Target, bacterial NrdH-redoxin: MINNVALFSRNGCHLCERAEDLVAIYLPKCRVFDVDADELHRQLYGIRIPVLVVGGEVALEGPFGETDVMKLAQSLRAQDECHDDSDHE

Starting design, a 67-residue minibinder: SEEIIKEFKRLYEELLKVIEDKEKAKRIFRKALDLFMDVLLKSSELSMRARRYMLAMRRALRRAERN

Modelled complex:
């Protein structure tokens, strides 16, 4: 779960810069994508950014802050530690 | 304790001294991040105190990458 985190972002977006800073410290494995670099991503998320996606599903969107990201990070770590199925690399 | 917070301060100051060398600065950030992950699991008080250094370091790296 924590390894399948993506943030969709755009340069020059203040909310996106904030979101990027937060994932860099709370979800460091999160991949950051320029929403405009891929047509599918632009169509899905272009007017919704910043959007944080976990396992293909939107986990956070709209204005979200440090508490939201911290809680998500804690939840994902708890799921990975308690996971029954082995999907460790 | 105060020793852990002093370490975050030291890493931040060192990162700023080497910010022109992106690879050295990124290595320092990685060390700080490893420490922050440990603190996050162990102490909400220490993580709240340490996060401002983490955010400051992240912000400094972003500015350096922009240039």
């Amino acid at each position: 779960m924590i390894n399948n985190v993506a943030l969709f972002s755009r340069n020059g977006c203040h909310l996106c810069e904030r979101a990027e800073d937060l994932v860099a410290i709370y979800l460091p494995k999160c991949r950051v994508f320029d929403v405009d670099a891929d047509e599918l991503h632009r169509q899905l998320y272009g007017i919704r950014i910043p959007v944080l996606v976990v396992g293909g599903e939107v986990a956070l969107e709209g204005p979200f802050g440090e508490t939201d990201v911290m809680k998500l990070a804690q939840s994902l770590r708890a799921q990975d530690e308690c996971h029954d199925d082995s999907d460790h690399e | 304790s105060e020793e852990i917070i002093k370490e975050f301060k030291r890493l931040y100051e060192e990162l700023l001294k080497v910010i022109e060398d992106k690879e050295k600065a990124k290595r320092i950030f990685r060390k700080a991040l490893d420490l922050f992950m440990d603190v996050l699991l162990k102490s909400s008080e220490l993580s709240m105190r340490a996060r401002r250094y983490m955010l400051a370091m992240r912000r400094a790296l972003r500015r350096a990458e922009r240039n």

The site is mostly helical, with a hydrophobic patch at the target's Ile25, Tyr26 and loop residue Pro28, accompanied by its acidic Glu17, Asp21 and Glu66. The binder meets it with helices 2 and 3. Every complex here is a computed model, and every binding outcome is a prediction drawn from it, not a measurement. Each variant is made from, and compared with, the incumbent, the best design so far.

## Variant 1: L40V, R62F

Swapping in L40V and R62F ranks far lower. In the starting binder, Leu40 on helix 2 rests against the target's Tyr26, and Arg62 on helix 3 forms a salt bridge with target Asp21. Valine has less reach and phenylalanine has no charge, so either could be responsible, but the model finds no reliable placement to inspect.

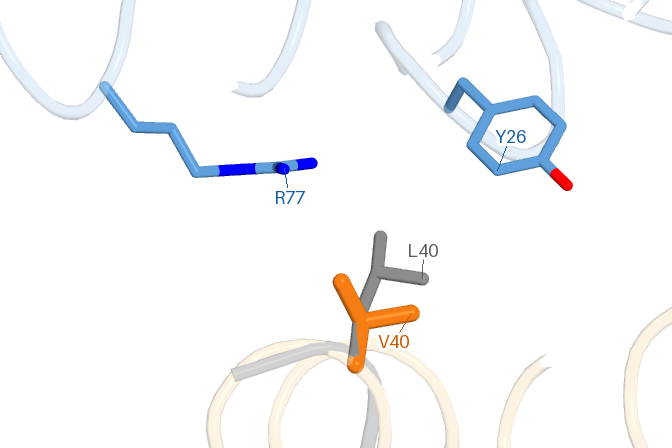
L40V overlaid on the incumbent's pose, with the old side chain gray, the new one orange, and target Tyr26 and Arg77 blue. The close-ups each come from a single predicted structure, whose polar contacts are dashed; a bond that most other predictions lack is treated as absent in the text.

## Variant 2: F29Q, R51Y

With F29Q and R51Y, the design is much less likely to bind, by the model. Phe29 on the binder's helix 2 covers target Ile25, while Arg51 on helix 3 pairs with target Glu66. The new contacts are uncertain, though the swaps plausibly sacrifice both hydrophobic cover and charge pairing.

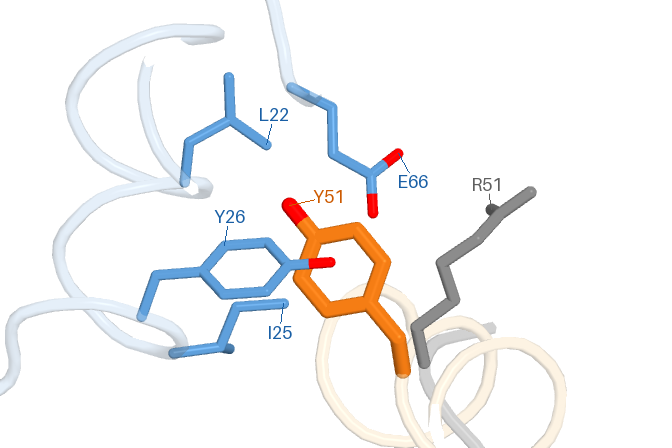
R51Y overlaid on the incumbent's pose, near target Ile25, Tyr26 and Glu66.

## Variant 3: M37V, R62V

M37V plus R62V is predicted to impair binding severely, and no dependable complex emerges. The binder's Met37 reaches target Pro28, which a short, branched valine may miss. Valine at 62 cannot reproduce the salt bridge to target Asp21, and it is also a weaker helix former.

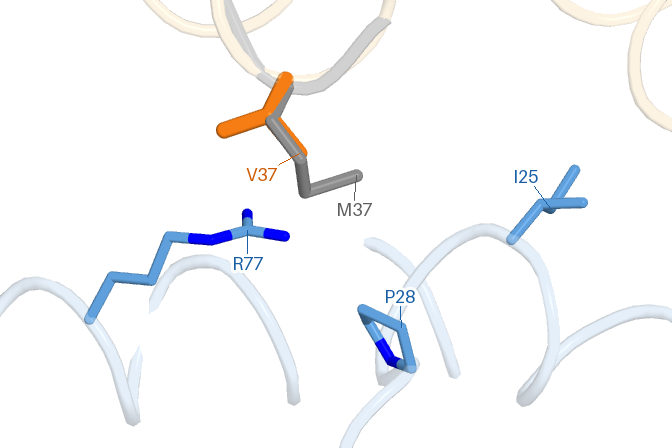
M37V overlaid on the incumbent's pose, near target Ile25, Pro28 and Arg77.

## Variant 4: R30M, R51N

The R30M and R51N variant ranks far lower, with its placement unresolved. Arg30 on the binder's helix 2 has no consistent target contact, so suspicion falls on position 51, where a short, neutral asparagine cannot form the salt bridge with target Glu66. Neither swap is tested alone, however.

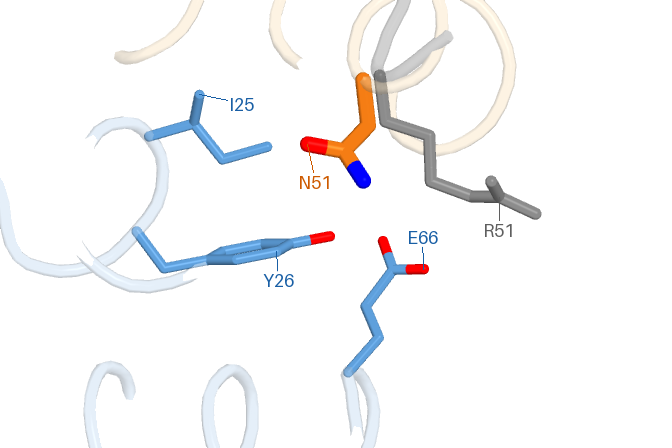
R51N overlaid on the incumbent's pose, near target Ile25, Tyr26 and Glu66.

## Variant 5: F36Y, R62P

Carrying F36Y and R62P, the design is predicted to bind much worse and does not dock convincingly. The binder's Phe36 lies against target Ile25 and Tyr26, where an added hydroxyl may be awkward to bury. Proline at 62 removes the charge facing target Asp21 and probably distorts helix 3.

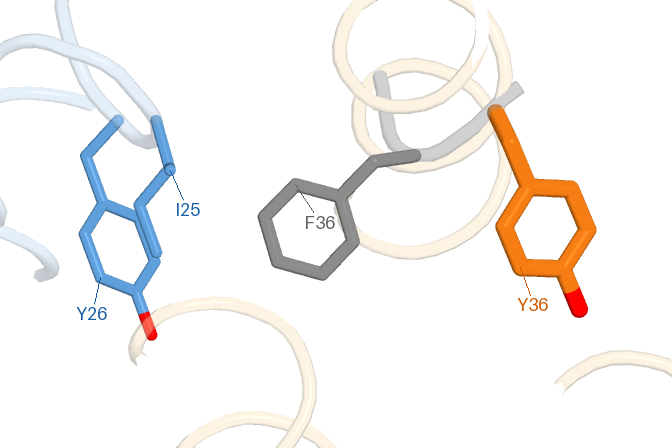
F36Y overlaid on the incumbent's pose, beside target Ile25 and Tyr26.

## Variant 6: L40D, L55N

L40D with L55N makes binding far less likely, by the model. The binder's Leu40 contacts target Tyr26, and Leu55 on helix 3 sits against target Asp21 and Ile25. No trustworthy pose results. Both replacements are polar, and stripping water from them to cover a hydrophobic patch is presumably costly.

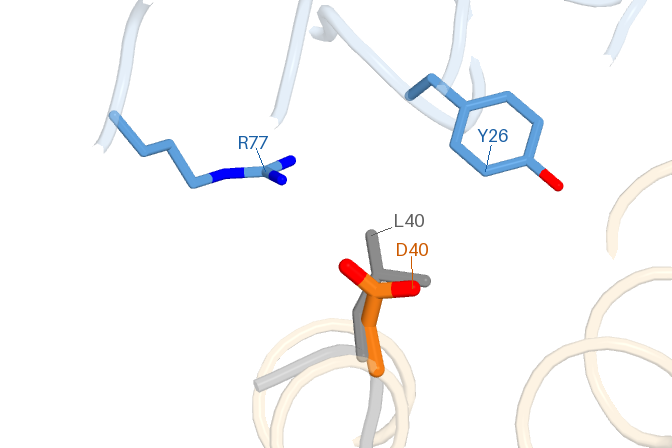
L40D overlaid on the incumbent's pose, near target Tyr26 and Arg77.

## Variant 7: M54I, R66H

Together, M54I and R66H rank far lower. Both lie on the binder's helix 3, where Met54 touches target Ile25 and Arg66 pairs with target Glu17. Branched isoleucine may fit less easily than flexible methionine, and histidine is shorter than arginine and mostly neutral. The pose is too uncertain to check either idea.

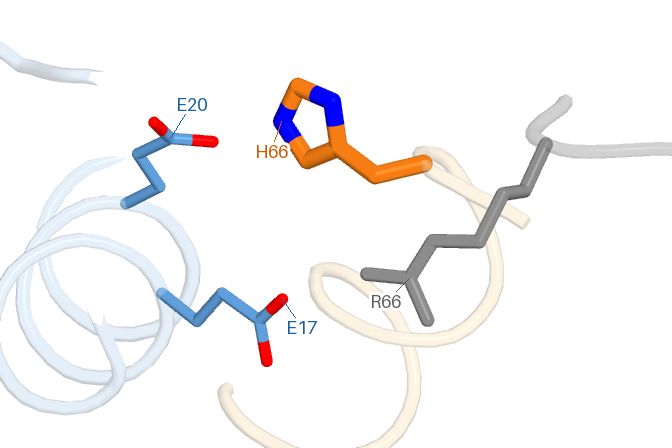
R66H overlaid on the incumbent's pose, near target Glu17 and Glu20.

## Variant 8: L40E, R62H

The swaps L40E and R62H are predicted to impair binding greatly, leaving no clear docking position. Glutamate puts a charge where leucine meets target Tyr26, and histidine is unlikely to keep arginine's salt bridge to target Asp21. Both acids have now fared badly at binder position 40, although each came with another swap.

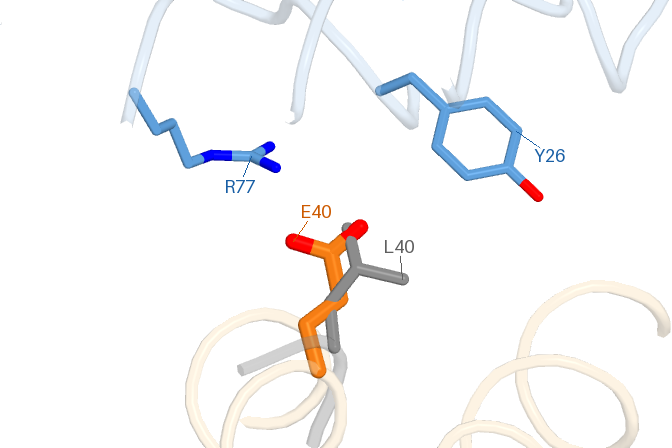
L40E overlaid on the incumbent's pose, near target Tyr26 and Arg77.

## Variant 9: M37Y, R51Y

Combining M37Y and R51Y gives a design that ranks far lower and cannot be placed reliably. A rigid ring may crowd target Pro28 where methionine can bend, while tyrosine at 51 offers target Glu66 no positive charge. The starting design is still the incumbent.

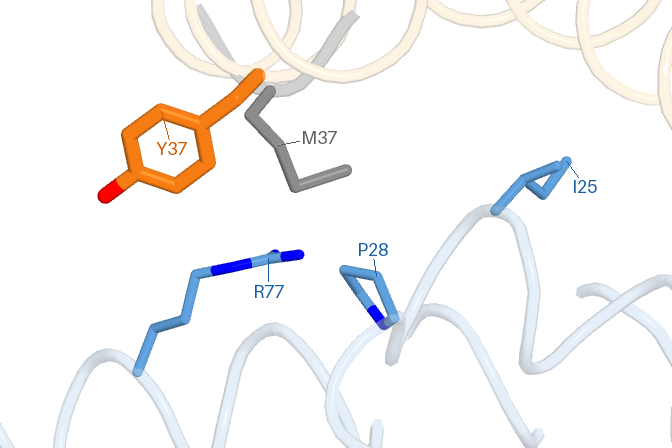
M37Y overlaid on the incumbent's pose, near target Ile25, Pro28 and Arg77.

## Variant 10: L33T, L55F

With L33T and L55F, the design is predicted to bind far better, and both swaps carry forward. On the binder's helix 2, Leu33 contacts target Ile25 and Pro28, whereas Thr33 keeps only Pro28. At 55, leucine's contacts with target Asp21 and Ile25 give way to a ring lying against Leu22, Ile25 and Glu66. The broader side chain plausibly fills this area better, though its share cannot be separated from threonine's.

Elsewhere, the binder's Phe29 shifts from target Ile25 to Ala24, and its Leu40 gains a backbone hydrogen bond to target Gln74. Binder Arg51 also comes near target Arg18, a possible repulsion.

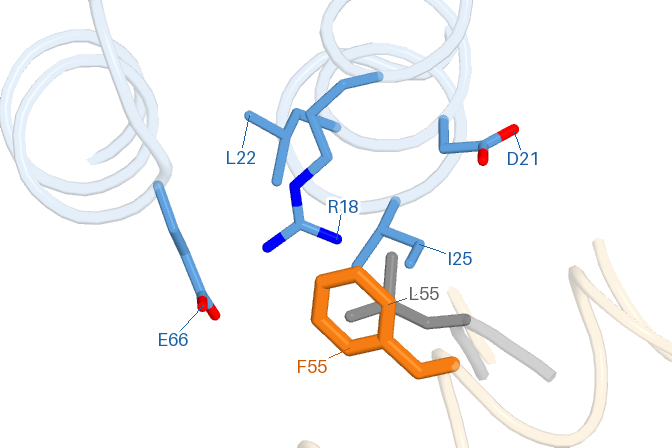
L55F among target Arg18, Asp21, Leu22, Ile25 and Glu66.

## Variant 11: D38E, F55K

D38E and F55K rank far lower than the new incumbent, without a credible pose. Asp38 on the binder's helix 2 only grazes target Arg77, whereas Phe55 nestles against target Leu22, Ile25 and Glu66. Replacing that ring with a charge seems the likelier problem, even with a glutamate nearby.

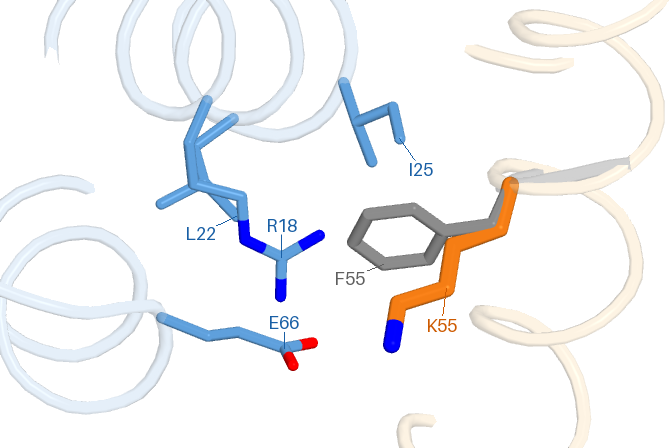
F55K overlaid on the incumbent's pose, near target Leu22, Ile25 and Glu66.

## Variant 12: F29S, R58E

After F29S and R58E, binding is much less likely, by the model, and the new contacts are unresolved. Serine removes the ring touching target Ala24. Arg58 on the binder's helix 3 lies along target Asp21, Ala24 and Ile25 and forms a salt bridge with Asp21, so glutamate probably turns attraction into repulsion.

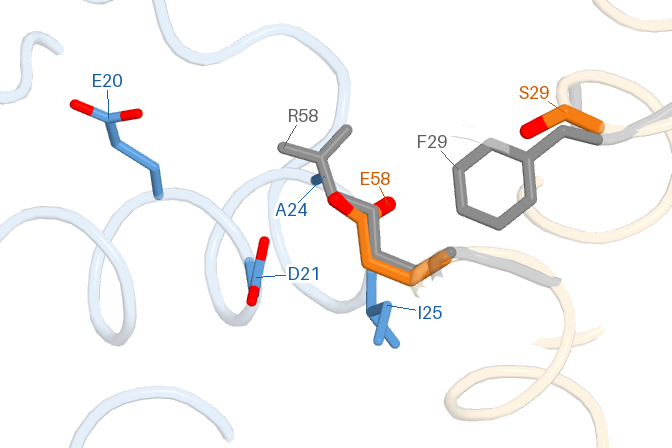
R58E and F29S overlaid on the incumbent's pose, near target Asp21, Ala24 and Ile25.

## Variant 13: F29Y, R58F

F29Y paired with R58F is predicted to bind far worse. Tyrosine retains a ring that could meet target Ala24, and phenylalanine could mimic arginine's nonpolar stem, but not its salt bridge to target Asp21. That points to the charge at 58, tentatively, since the model settles on no firm arrangement.

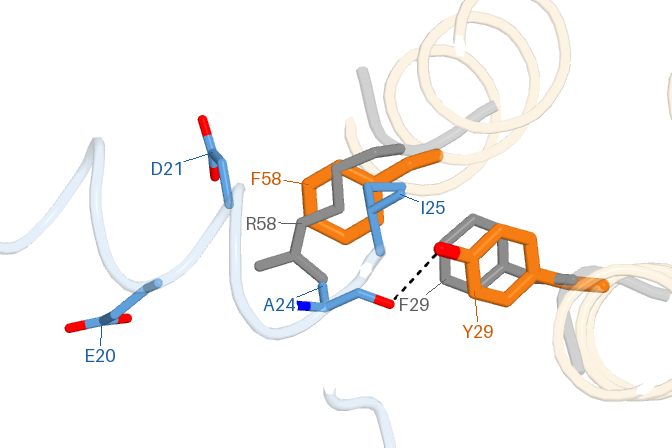
R58F and F29Y with target Glu20, Asp21, Ala24 and Ile25.

## Variant 14: T33V, R62H

The T33V and R62H variant ranks far lower. Binder Val33 touches target Pro28, as threonine does. His62, however, makes no lasting contact, whereas the incumbent's Arg62 forms salt bridges with target Glu17 and Asp21. That loss is the most obvious explanation, though the hydrogen bond from binder Leu40 to target Gln74 also disappears, as does binder Arg58's contact with target Ile25.

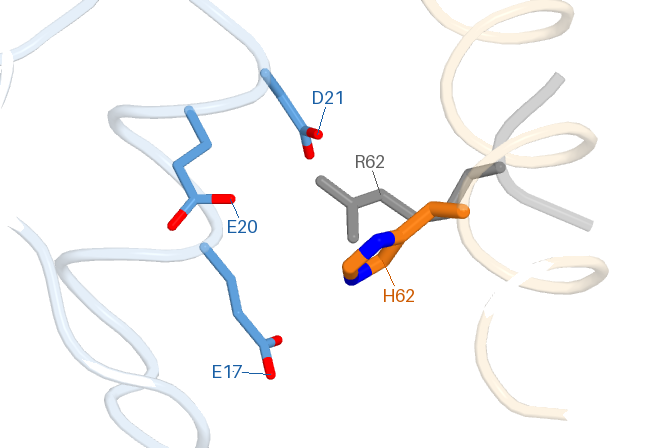
R62H with target Glu17, Glu20 and Asp21.

## Variant 15: D34E, L41M

D34E and L41M, both on helix 2, are predicted to improve binding, and this variant becomes the incumbent. Neither acid at binder position 34 holds a steady target contact, and Met41 meets target Gln74, Arg77 and Ala78 just as leucine does. Binder Arg62 even loses its packing and salt bridge with target Glu17. Flexible methionine may fit more comfortably, and glutamate generally suits helices better than aspartate, but the contacts do not explain the gain.

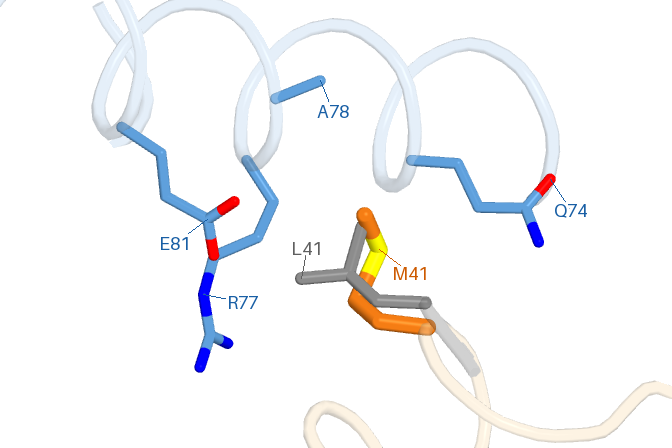
L41M with target Gln74, Arg77, Ala78 and Glu81.

## Variant 16: F29W, R58H

With F29W and R58H, the design ranks lower. Binder Trp29 covers target Ala24 and Ile25, as Phe29 does in the current incumbent. His58 preserves arginine's packing but trades the salt bridge to target Asp21 for a hydrogen bond, and binder Arg62 loses a salt bridge with target Glu20. The retained packing and polar contact may explain why the drop is milder than in variants 12 and 13.

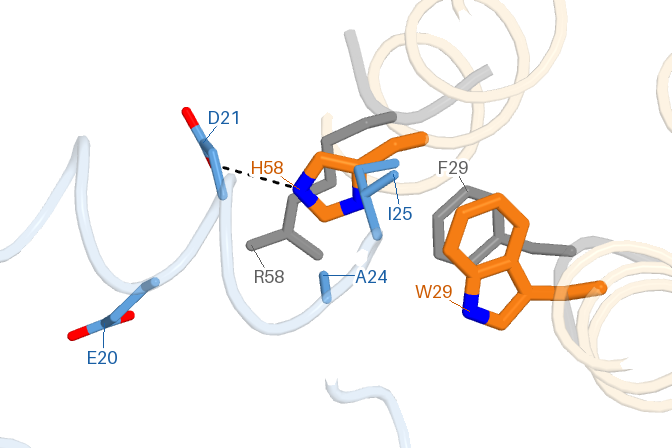
R58H and F29W with target Glu20, Asp21, Ala24 and Ile25.

## Variant 17: F29V, D38E

F29V plus D38E is much less likely to bind, by the model, and yields no reliable complex. Valine may be too small to span target Ala24 and Ile25 as phenylalanine does. In this incumbent, binder Asp38 forms a salt bridge with target Arg77, and glutamate's extra length could upset it.

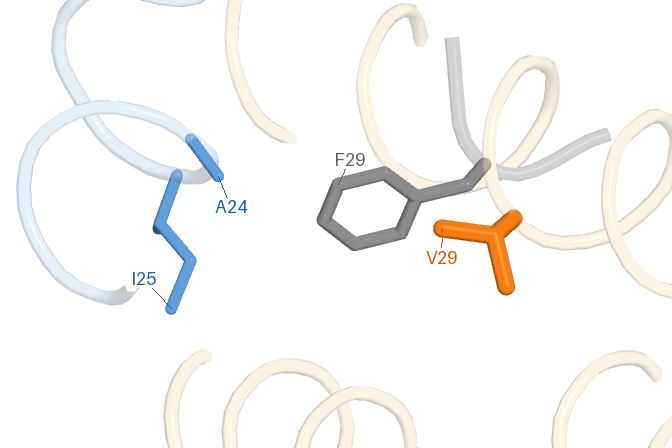
F29V with target Ala24 and Ile25.

## What this target wants

The best design overall is variant 15, which carries L33T, D34E, L41M and L55F and ranks far higher than the start.

Its sequence: SEEIIKEFKRLYEELLKVIEDKEKAKRIFRKATELFMDVLMKSSELSMRARRYMFAMRRALRRAERN

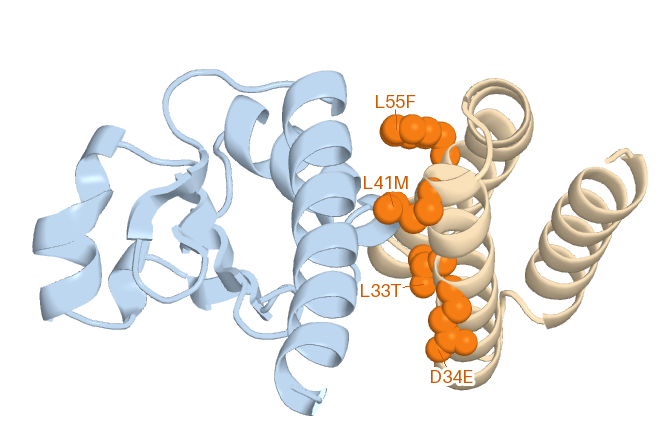
The whole final complex, with the target pale blue, the binder pale orange, and side chains that differ from the start as orange spheres.

The predictions favor large hydrophobic side chains around the target's Ile25, supplied by the binder's Phe29, Phe36, Met54 and Phe55, with the smaller Thr33 sufficient against target Pro28. Binder Met37, Leu40 and Met41 extend that cover, between them reaching target Tyr26, Met70, Gln74, Arg77 and Ala78.

Around this core, they favor complementary charges: binder Arg51 for target Glu66, Arg58 and Arg62 for target Asp21, Arg62 also for target Glu20, and Asp38 for target Arg77. They argue against replacing those arginines, shrinking Phe29, putting polar side chains at binder positions 40 or 55, or adding proline to helix 3. Because every swap came in a pair, this overall pattern is better supported than the verdict on any single position.